# Fitting a nanobody to a Clostridioides difficile endonuclease

The site on this Clostridioides difficile endonuclease posed a mixed chemical problem. Its helices presented greasy and aromatic side chains beside a charged lysine, while a neighboring strand offered backbone groups for hydrogen bonding. A binder had to cover the oily surface without leaving the polar groups buried and unpaired.

Target sequence: MYFTYIIRCKDDSLYTGYTSNIVRRMNEHKLGINSKYTRAKGFEKLEVYFVTNTKSNAMKLEYYIKKLTRNKKLSIIKTQVYL

Starting nanobody (VHH): QVQLVESGGGLVQAGGSLRLSCAASGNIGLLATVGWYRQTPGSQRELVATIDYEGGRFAGNTNYVDSVKGRFTISGDNAKNTVYLQMSSLKPEDTAVYYCNLRLPYKIRGRPYDYWGQGTQVTVSS

Structure prediction before any mutation:
Amino acid sequence: MYFTYIIRCKDDSLYTGYTSNIVRRMNEHKLGINSKYTRAKGFEKLEVYFVTNTKSNAMKLEYYIKKLTRNKKLSIIKTQVYL
Amino acid sequence: QVQLVESGGGLVQAGGSLRLSCAASGNIGLLATVGWYRQTPGSQRELVATIDYEGGRFAGNTNYVDSVKGRFTISGDNAKNTVYLQMSSLKPEDTAVYYCNLRLPYKIRGRPYDYWGQGTQVTVSS
């Protein structure tokens, strides 16, 4: 099981990543370890995540989310609806 | 969310052709598989053909059930968010209700895993 996610940093920037363990990865972001981006910007909150059954789909989602404008990322955050 | 509307069904003589359309309204998302299924009374829906959707466009990766290979072609129109099934050399056994399906390879909060159209009837007479 894999996760693609968007986090908000303390400077209001958005960061996209993927992981096999969302709990461990959020703790790493909170502590500023294993990410130059959140070490520099600070972790504020997890905004949204996608669950995939394959690593390949998590990586594809990350790739396409990173290409989105900030407004489109904010739209995903605002319109998320639980399955 | 996404709504799927099929069109293009009807009555056709054996050997004839039809083009089915599936118009997707709303946001398809970032990744999906769009396909056609068909069903006859008393049977389960069976897969006919699929096409992948990635990053706002229909990709070239397609798949077909063996019974329609060489006769049916699935394609997408990115500008219209529409998937087509071109059916040629139609046989009486192709008679069915054809359904459009959109399937997500991921879960996100509050979005269904699967979307179905209402179906369009195809009848092939001898």
């Amino acid at each position: 099981m894999y996760f693609t996610y968007i986090i908000r940093c303390k400077d209001d920037s958005l960061y996209t990543g993927y992981t096999s363990n969302i709990v461990r990865r959020m703790n790493e972001h909170k502590l500023g370890i294993n990410s130059k981006y959140t070490r520099a910007k600070g972790f504020e909150k997890l905004e949204v995540y996608f669950v995939t059954n394959t690593k390949s789909n998590a990586m594809k989602l990350e790739y396409y989310i990173k290409k989105l404008t900030r407004n489109k990322k904010l739209s995903i955050i605002k319109t998320q609806v639980y399955l | 969310q996404v709504q799927l509307v099929e069109s293009g069904g009807g009555l056709v003589q054996a050997g004839g052709s039809l083009r089915l359309s599936c118009a997707a309204s709303g946001n398809i998302g970032l990744l999906a598989t769009v396909g056609w299924y068909r069903q006859t009374p008393g049977s389960q829906r069976e897969l006919v053909a699929t096409i992948d959707y990635e990053g706002g466009r229909f990709a070239g990766n397609t798949n077909y059930v063996d019974s329609v290979k060489g006769r049916f072609t699935i394609s997408g129109d990115n500008a219209k968010n529409t998937v087509y099934l071109q059916m040629s050399s139609l046989k009486p056994e192709d008679t069915a209700v054809y359904y459009c399906n959109l399937r997500l390879p991921y879960k996100i909060r509050g979005r269904p895993y699967d979307y179905w159209g209402q179906g369009t009837q195809v009848t092939v007479s001898s």

All structures and outcomes here were computed predictions, not laboratory measurements. Numbering runs sequentially along each chain rather than by an antibody scheme, and residues belong to the nanobody unless marked as the target's.

At the start, all three binding loops took part. Leu30 and Leu31 of CDR1 and Glu54 of CDR2 faced a target helix, while CDR3 residues 105 to 109 reached across the strand toward the target's C-terminal tail. Each mutant was made from, and compared with, the best sequence so far, called the working design.

## 1. Arg109Phe

Arg109Phe, in CDR3, was predicted to impair binding. Arginine had rested against target Val81 and Tyr82, with a backbone hydrogen bond to the valine. Phenylalanine lay against target Tyr82 and Leu83 without that bond, so the new packing may not have repaid the loss.

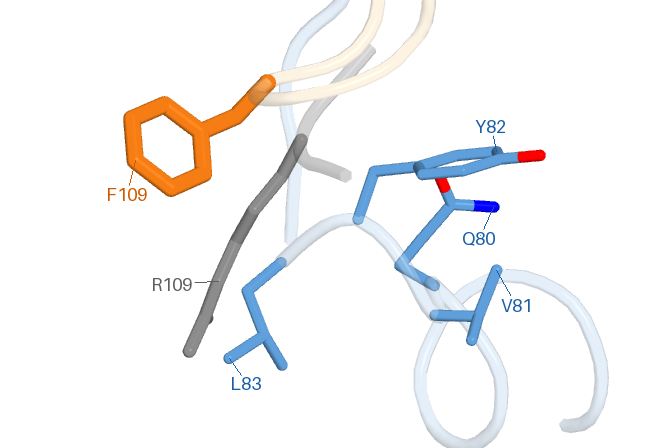
Arg109Phe near target Val81, Tyr82 and Leu83, with the old side chain gray, the new one orange and target residues blue. Only one of the repeated predictions is pictured each time, with dashes for its possible hydrogen bonds; only those that persist from model to model count as bonds in the text.

## 2. Tyr106Gly and Tyr113His

With Tyr106Gly and Tyr113His in CDR3, the nanobody was far less likely to bind, by the model, and could not be placed reliably. Tyr106 had covered target Phe50 and Leu61, whereas Tyr113 had no stable contact. Stripping the ring from position 106 was the likelier cause, though it was not tested alone.

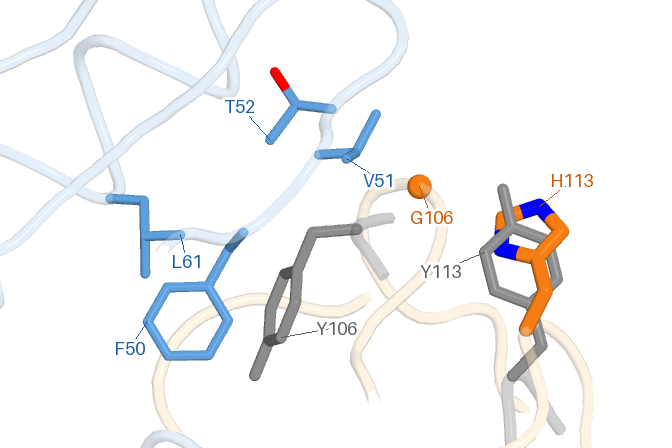
Tyr106Gly and Tyr113His with target Phe50, Val51, Thr52 and Leu61.

## 3. Arg109Ser, Gly110Val and Arg111Phe

The CDR3 mutations Arg109Ser, Gly110Val and Arg111Phe gave a design far inferior by the score. Arg109 had bonded to the target's tail, while Gly110 and Arg111 had only grazed target Val81 and Tyr82, respectively. No dependable complex emerged, perhaps because losing a flexible glycine and two charges reshaped the loop.

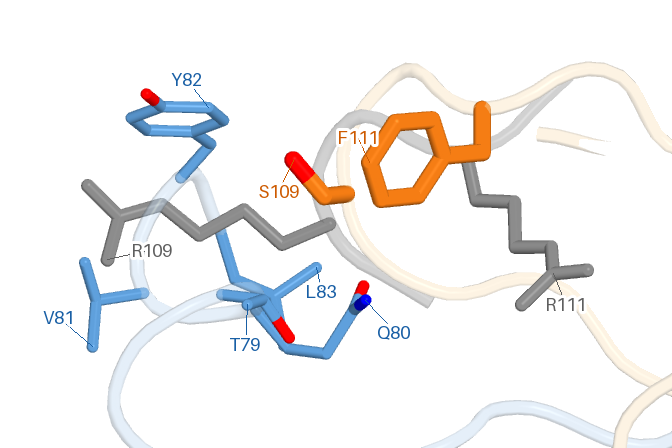
Arg109Ser and Arg111Phe beside target residues Thr79 to Leu83.

## 4. Leu31Phe, Glu54Asp and Arg111Lys

Together, Leu31Phe, Glu54Asp and Arg111Lys were predicted to impair binding severely, leaving the binding geometry uncertain. Leu31 had nestled against target Lys60, Leu61 and Tyr64. Glu54 had made a salt bridge to target Lys60 and a hydrogen bond to target Tyr64. Even conservative swaps alter shape: phenylalanine may have been too wide, or aspartate too short.

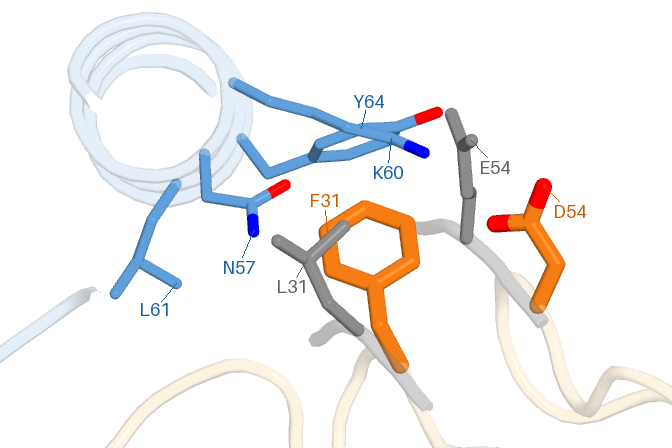
Leu31Phe and Glu54Asp with target Asn57, Lys60, Leu61 and Tyr64.

## 5. Leu31Met and Tyr106Asp

Leu31Met with Tyr106Asp made binding much less likely, by the model, which found no convincing arrangement. Both original side chains had touched target Leu61. Aspartate would bring a charge to this hydrophobic patch, a plausible penalty that could not be separated from the effect of methionine.

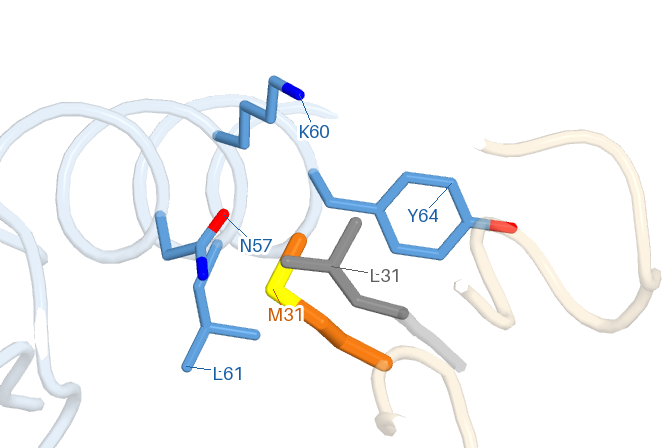
Leu31Met beside target Asn57, Lys60, Leu61 and Tyr64.

## 6. Leu30Ile and Lys107Phe

Leu30Ile and Lys107Phe were predicted to improve binding, and both entered the working design. Ile30 kept leucine's contacts with target Leu61, Tyr64 and Ile65 and also reached target Phe50. Phe107 preserved the backbone hydrogen bond to target Val51 and added packing against it. Either gain in hydrophobic contact might have helped.

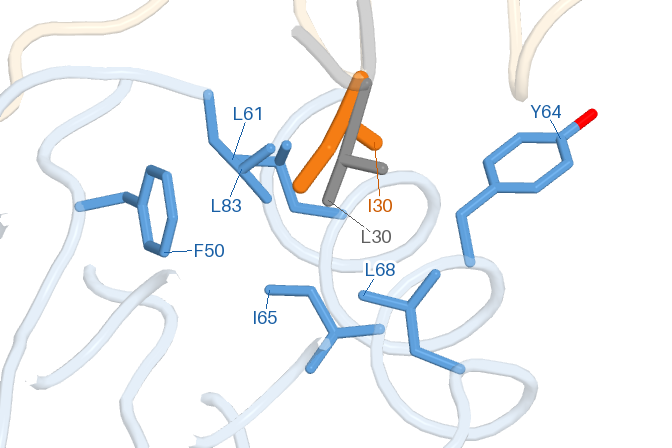
Leu30Ile among target Phe50, Leu61, Tyr64 and Ile65.

## 7. Ile30Tyr, Gly55Arg and Arg111Leu

The mutant carrying Ile30Tyr, Gly55Arg and Arg111Leu was far inferior by the score and had no trustworthy placement. Tyrosine may have crowded the patch that Ile30 occupied, and arginine added bulk where Gly55 of CDR2 had skimmed target Tyr64. Also replaced was Arg111, which in the working design touched target Val81 and Leu83 and hydrogen-bonded to the latter's backbone.

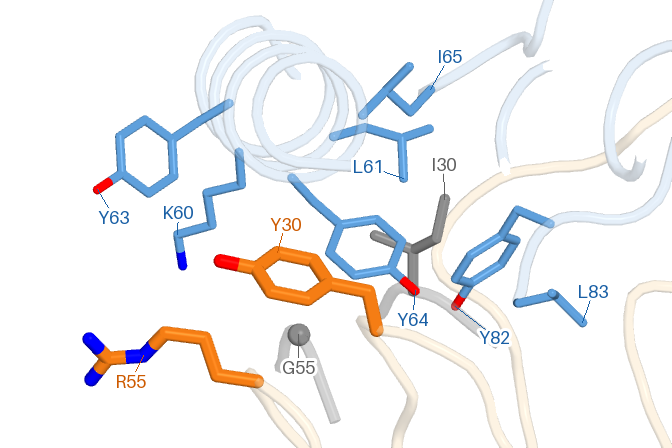
Ile30Tyr and Gly55Arg with target Lys60, Leu61, Tyr64 and Ile65.

## 8. Leu31Tyr and Ile108Leu

By the model, Leu31Tyr plus Ile108Leu left the nanobody far less likely to bind. Leu31 had sat against target Asn57, Lys60, Leu61 and Tyr64, and Ile108 against target Val48, Phe50 and Gln80. As in mutant 4, a ring at position 31 coincided with an unresolved complex, suggesting limited room without proving it.

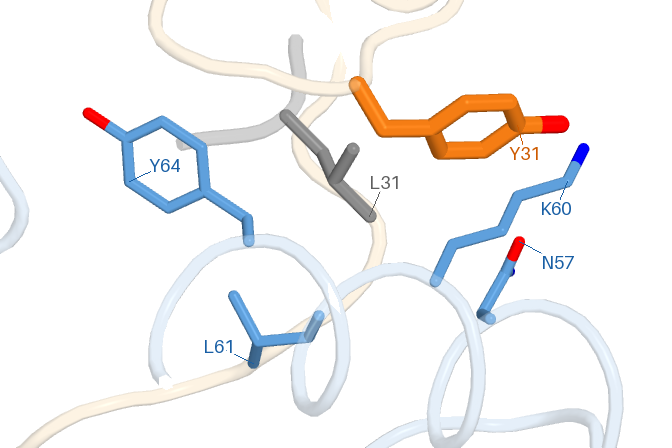
Leu31Tyr next to target Asn57, Lys60, Leu61 and Tyr64.

## 9. Phe107Gly and Gly110Leu

Phe107Gly and Gly110Leu were predicted to impair binding greatly. Gly107 kept the backbone bond to target Val51 but lost the packing, and Leu110 found no steady partner, although Tyr106 gained contact with target Leu83. Glycine may have loosened the paired segment, or leucine may have restricted the loop's bend.

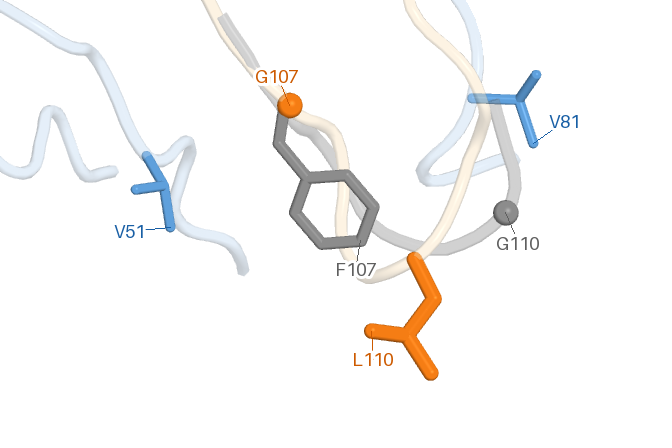
Phe107Gly and Gly110Leu with target Val51 and Val81.

## 10. Arg109Phe

Tried now alongside Ile30 and Phe107, Arg109Phe was inferior by the score. Arginine had only brushed target Gln80 and Val81, and phenylalanine made no lasting contact. Such faint contacts did not explain the result.

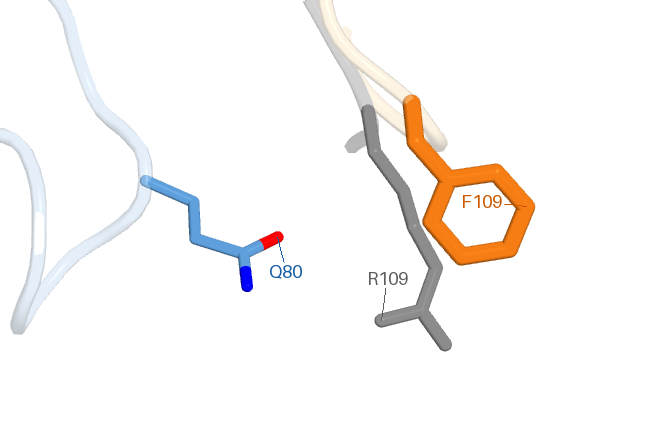
Arg109Phe near target Gln80.

## 11. Tyr106Phe, Ile108Val and Arg111Ile

Combining Tyr106Phe, Ile108Val and Arg111Ile made binding less likely, by the model. Phe106 still covered target Phe50 and Leu61, but the smaller Val108 lost target Val48 and Gln80, keeping only Phe50. Ile111 touched target Gln80 in place of arginine's packing and hydrogen bond farther along the tail, and Ile30 shifted from target Leu61 to Leu68. The losses at 108 and 111 seemed likelier causes than the missing hydroxyl.

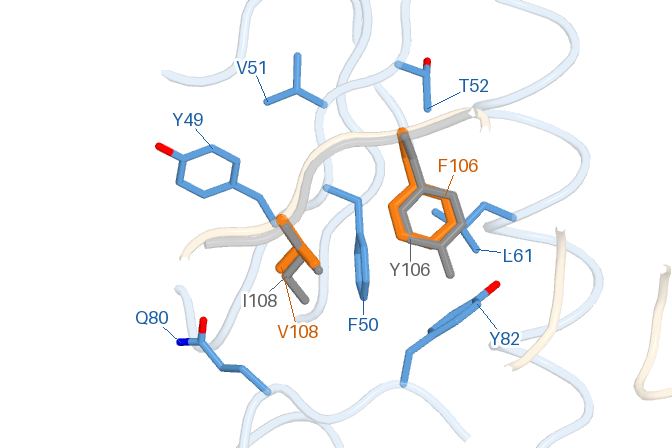
Tyr106Phe and Ile108Val with target Phe50, Leu61 and Gln80.

## 12. Asn27Trp, Glu54Gln and Gly110Leu

Asn27Trp, Glu54Gln and Gly110Leu were predicted to impair binding sharply. In CDR1, Trp27 kept contact with target Leu83 and added target Ile76, while Leu110 settled against target Val81. Neutral Gln54 still touched target Tyr64 but lost both the hydrogen bond to it and the salt bridge to target Lys60. Extra greasy contact apparently could not replace those polar links, though the other mutations may have carried their own costs.

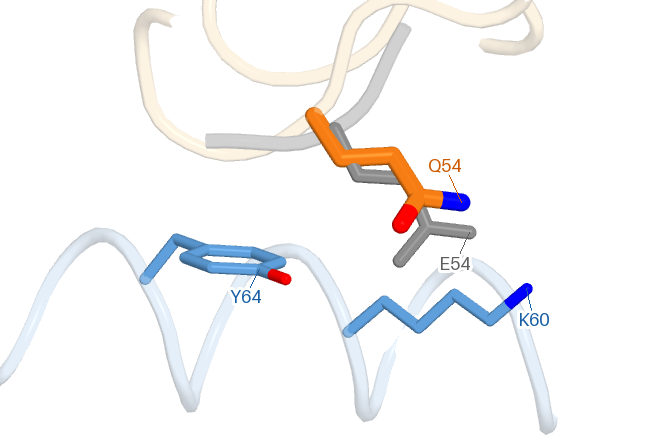
Glu54Gln beside target Lys60 and Tyr64.

## 13. Pro105His, Tyr106Lys and Tyr113Gly

With Pro105His, Tyr106Lys and Tyr113Gly, the design was far inferior by the score, and its position on the target was unclear. Pro105 had leaned on target Asn57, while Tyr113 had no regular partner. Lysine, like glycine and aspartate earlier, probably made a poor substitute for the ring over target Phe50 and Leu61.

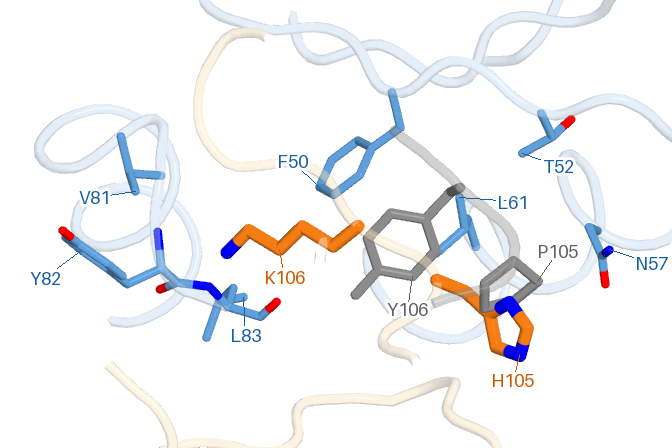
Tyr106Lys and Pro105His laid onto the earlier design's pose, near target Phe50, Asn57 and Leu61.

## 14. Pro105Asp, Phe107Lys and Arg109Phe

With Pro105Asp, Phe107Lys and Arg109Phe, the nanobody was more likely to bind, by the model, and this became the working design. The contacts offered little explanation. Asp105 only grazed target Thr52 and Asn57, Lys107 kept the backbone bond to target Val51 without the packing, and Phe109 brushed target Gln80 and Val81 as arginine had. Replacing the rigid proline may have let CDR3 settle differently.

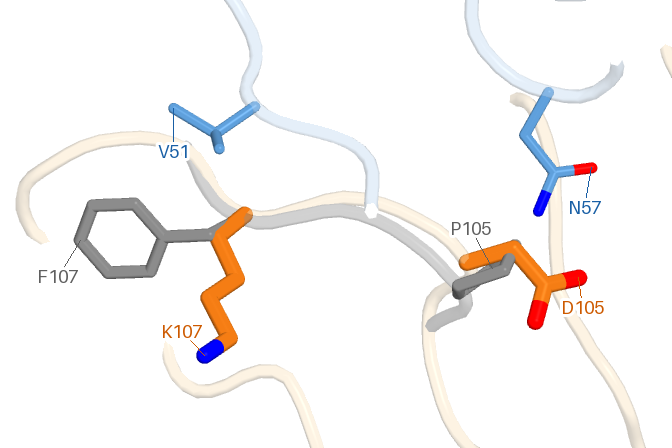
Phe107Lys and Pro105Asp with target Val51 and Asn57.

## 15. Lys107Tyr

Lys107Tyr was predicted to impair binding. Tyrosine retained the backbone bond to target Val51 and added packing there. Phe109 gained contact with target Val48 and Tyr49, including a backbone hydrogen bond to the latter, while Ile108 lost target Val48. These changes, mostly gains, did not account for the outcome.

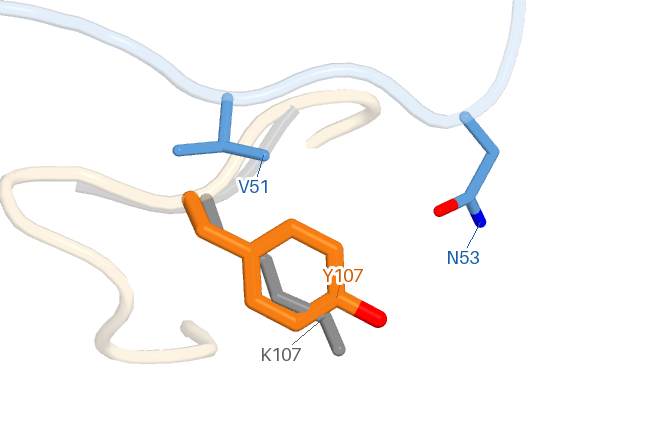
Lys107Tyr beside target Val51 and Asn53.

## 16. Gly55Ile

Gly55Ile alone made binding far less likely, by the model. Isoleucine pressed against target Tyr64, which glycine had scarcely reached. Meanwhile Leu31 lost its contact with that tyrosine, Glu54 lost its hydrogen bond to it, and Ile30 lost target Ile65. The added bulk appeared to pry neighboring residues off the helix.

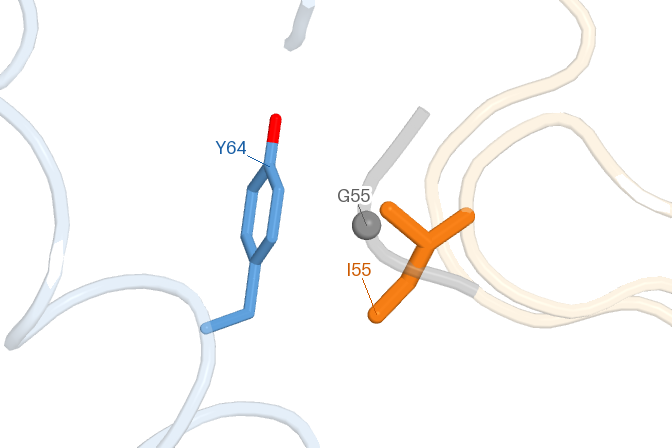
Gly55Ile next to target Tyr64.

## 17. Gly110Thr

The Gly110Thr mutant was inferior by the score. Glycine had lightly touched target Leu83, whereas threonine lay against target Gln80 and hydrogen-bonded to its backbone. Since mutants with valine or leucine here also fell behind, glycine's backbone freedom may have mattered more than added contact.

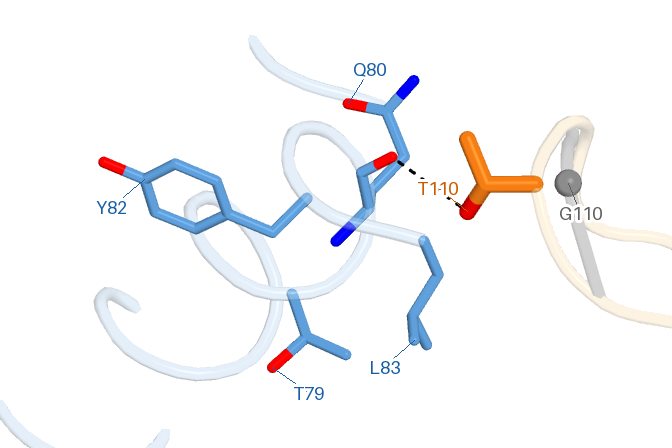
Gly110Thr with target Thr79, Gln80, Tyr82 and Leu83.

## 18. Ile30Leu

The reversion Ile30Leu was predicted to improve binding and was carried into the working design. Leucine kept target Leu61 and Ile65 but gave up target Phe50 and Tyr64, and Ile108 lost target Val48. Lost contacts could hardly explain a gain, but leucine, which branches farther from the backbone, may have fitted with less strain in this background.

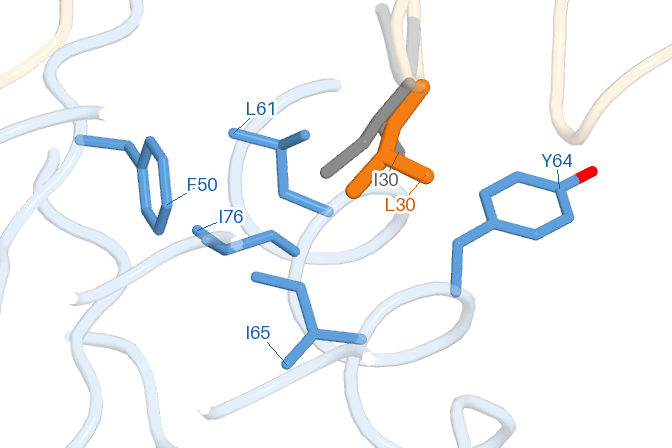
Ile30Leu among target Phe50, Leu61, Tyr64 and Ile65.

## 19. Leu30Val, Phe109Ile and Tyr113Ile

Leu30Val, Phe109Ile and Tyr113Ile produced a mutant far inferior by the score. The shorter Val30 left target Leu61 and Ile65 for Leu83. In the working design, Phe109 had lain against target Val48 and Tyr49 and paired with the latter's backbone, but Ile109 merely skimmed that tyrosine. Position 113 lost a faint contact with target Gln80. Weaker holds on both helix and strand probably contributed.

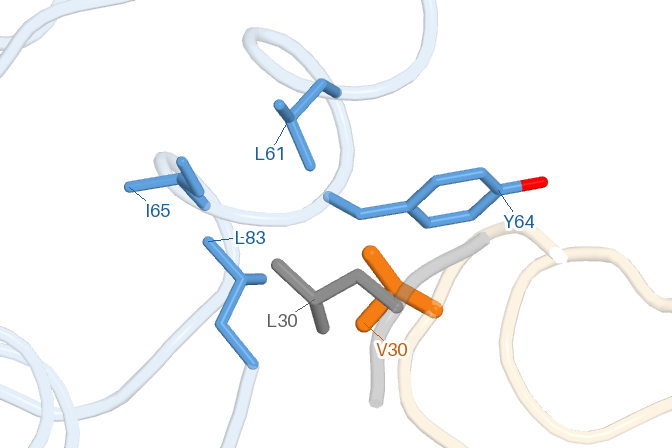
Leu30Val with target Leu61, Tyr64, Ile65 and Leu83.

## The resulting design

Mutant 18 was the best overall: QVQLVESGGGLVQAGGSLRLSCAASGNIGLLATVGWYRQTPGSQRELVATIDYEGGRFAGNTNYVDSVKGRFTISGDNAKNTVYLQMSSLKPEDTAVYYCNLRLDYKIFGRPYDYWGQGTQVTVSS

It was far superior to the start by the score, with a moderately confident predicted interface. Because positions 30 and 107 had reverted, only Pro105Asp and Arg109Phe remained. Arg109Phe alone had been predicted to impair binding in mutant 1, so Asp105 made the difference when Phe109 was present. Its value alongside Arg109 was never tested.

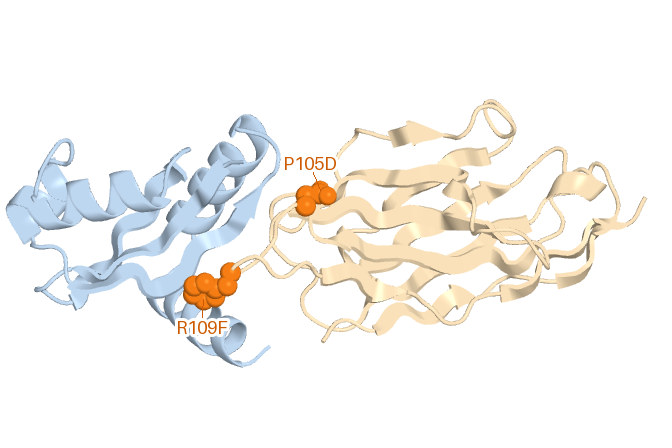
The final complex, with the target pale blue, the nanobody pale orange and the side chains from Pro105Asp and Arg109Phe as orange spheres.

## What this target wanted

On the helix, the predictions favored medium-sized aliphatic side chains, Leu30 and Leu31, around target Leu61. They also favored the long, charged Glu54 reaching target Lys60 and Tyr64, with Gly55 leaving room beside it.

Along the strand, they favored an aromatic ring at 106 over target Phe50 and Leu61, and Ile108 against target Phe50 and Gln80. Backbone hydrogen bonds joined Lys107 to target Val51 and Phe109 to target Tyr49, with phenylalanine favored only in the company of Asp105. Position 110 fared best as glycine.

The predictions argued most directly against bulk at 55, tyrosine at 107 and threonine at 110. Combined mutations also cautioned against rings at 30 or 31, a shortened or neutral residue at 54, and glycine or a charge at 106. Extra contacts alone were a poor guide to predicted binding.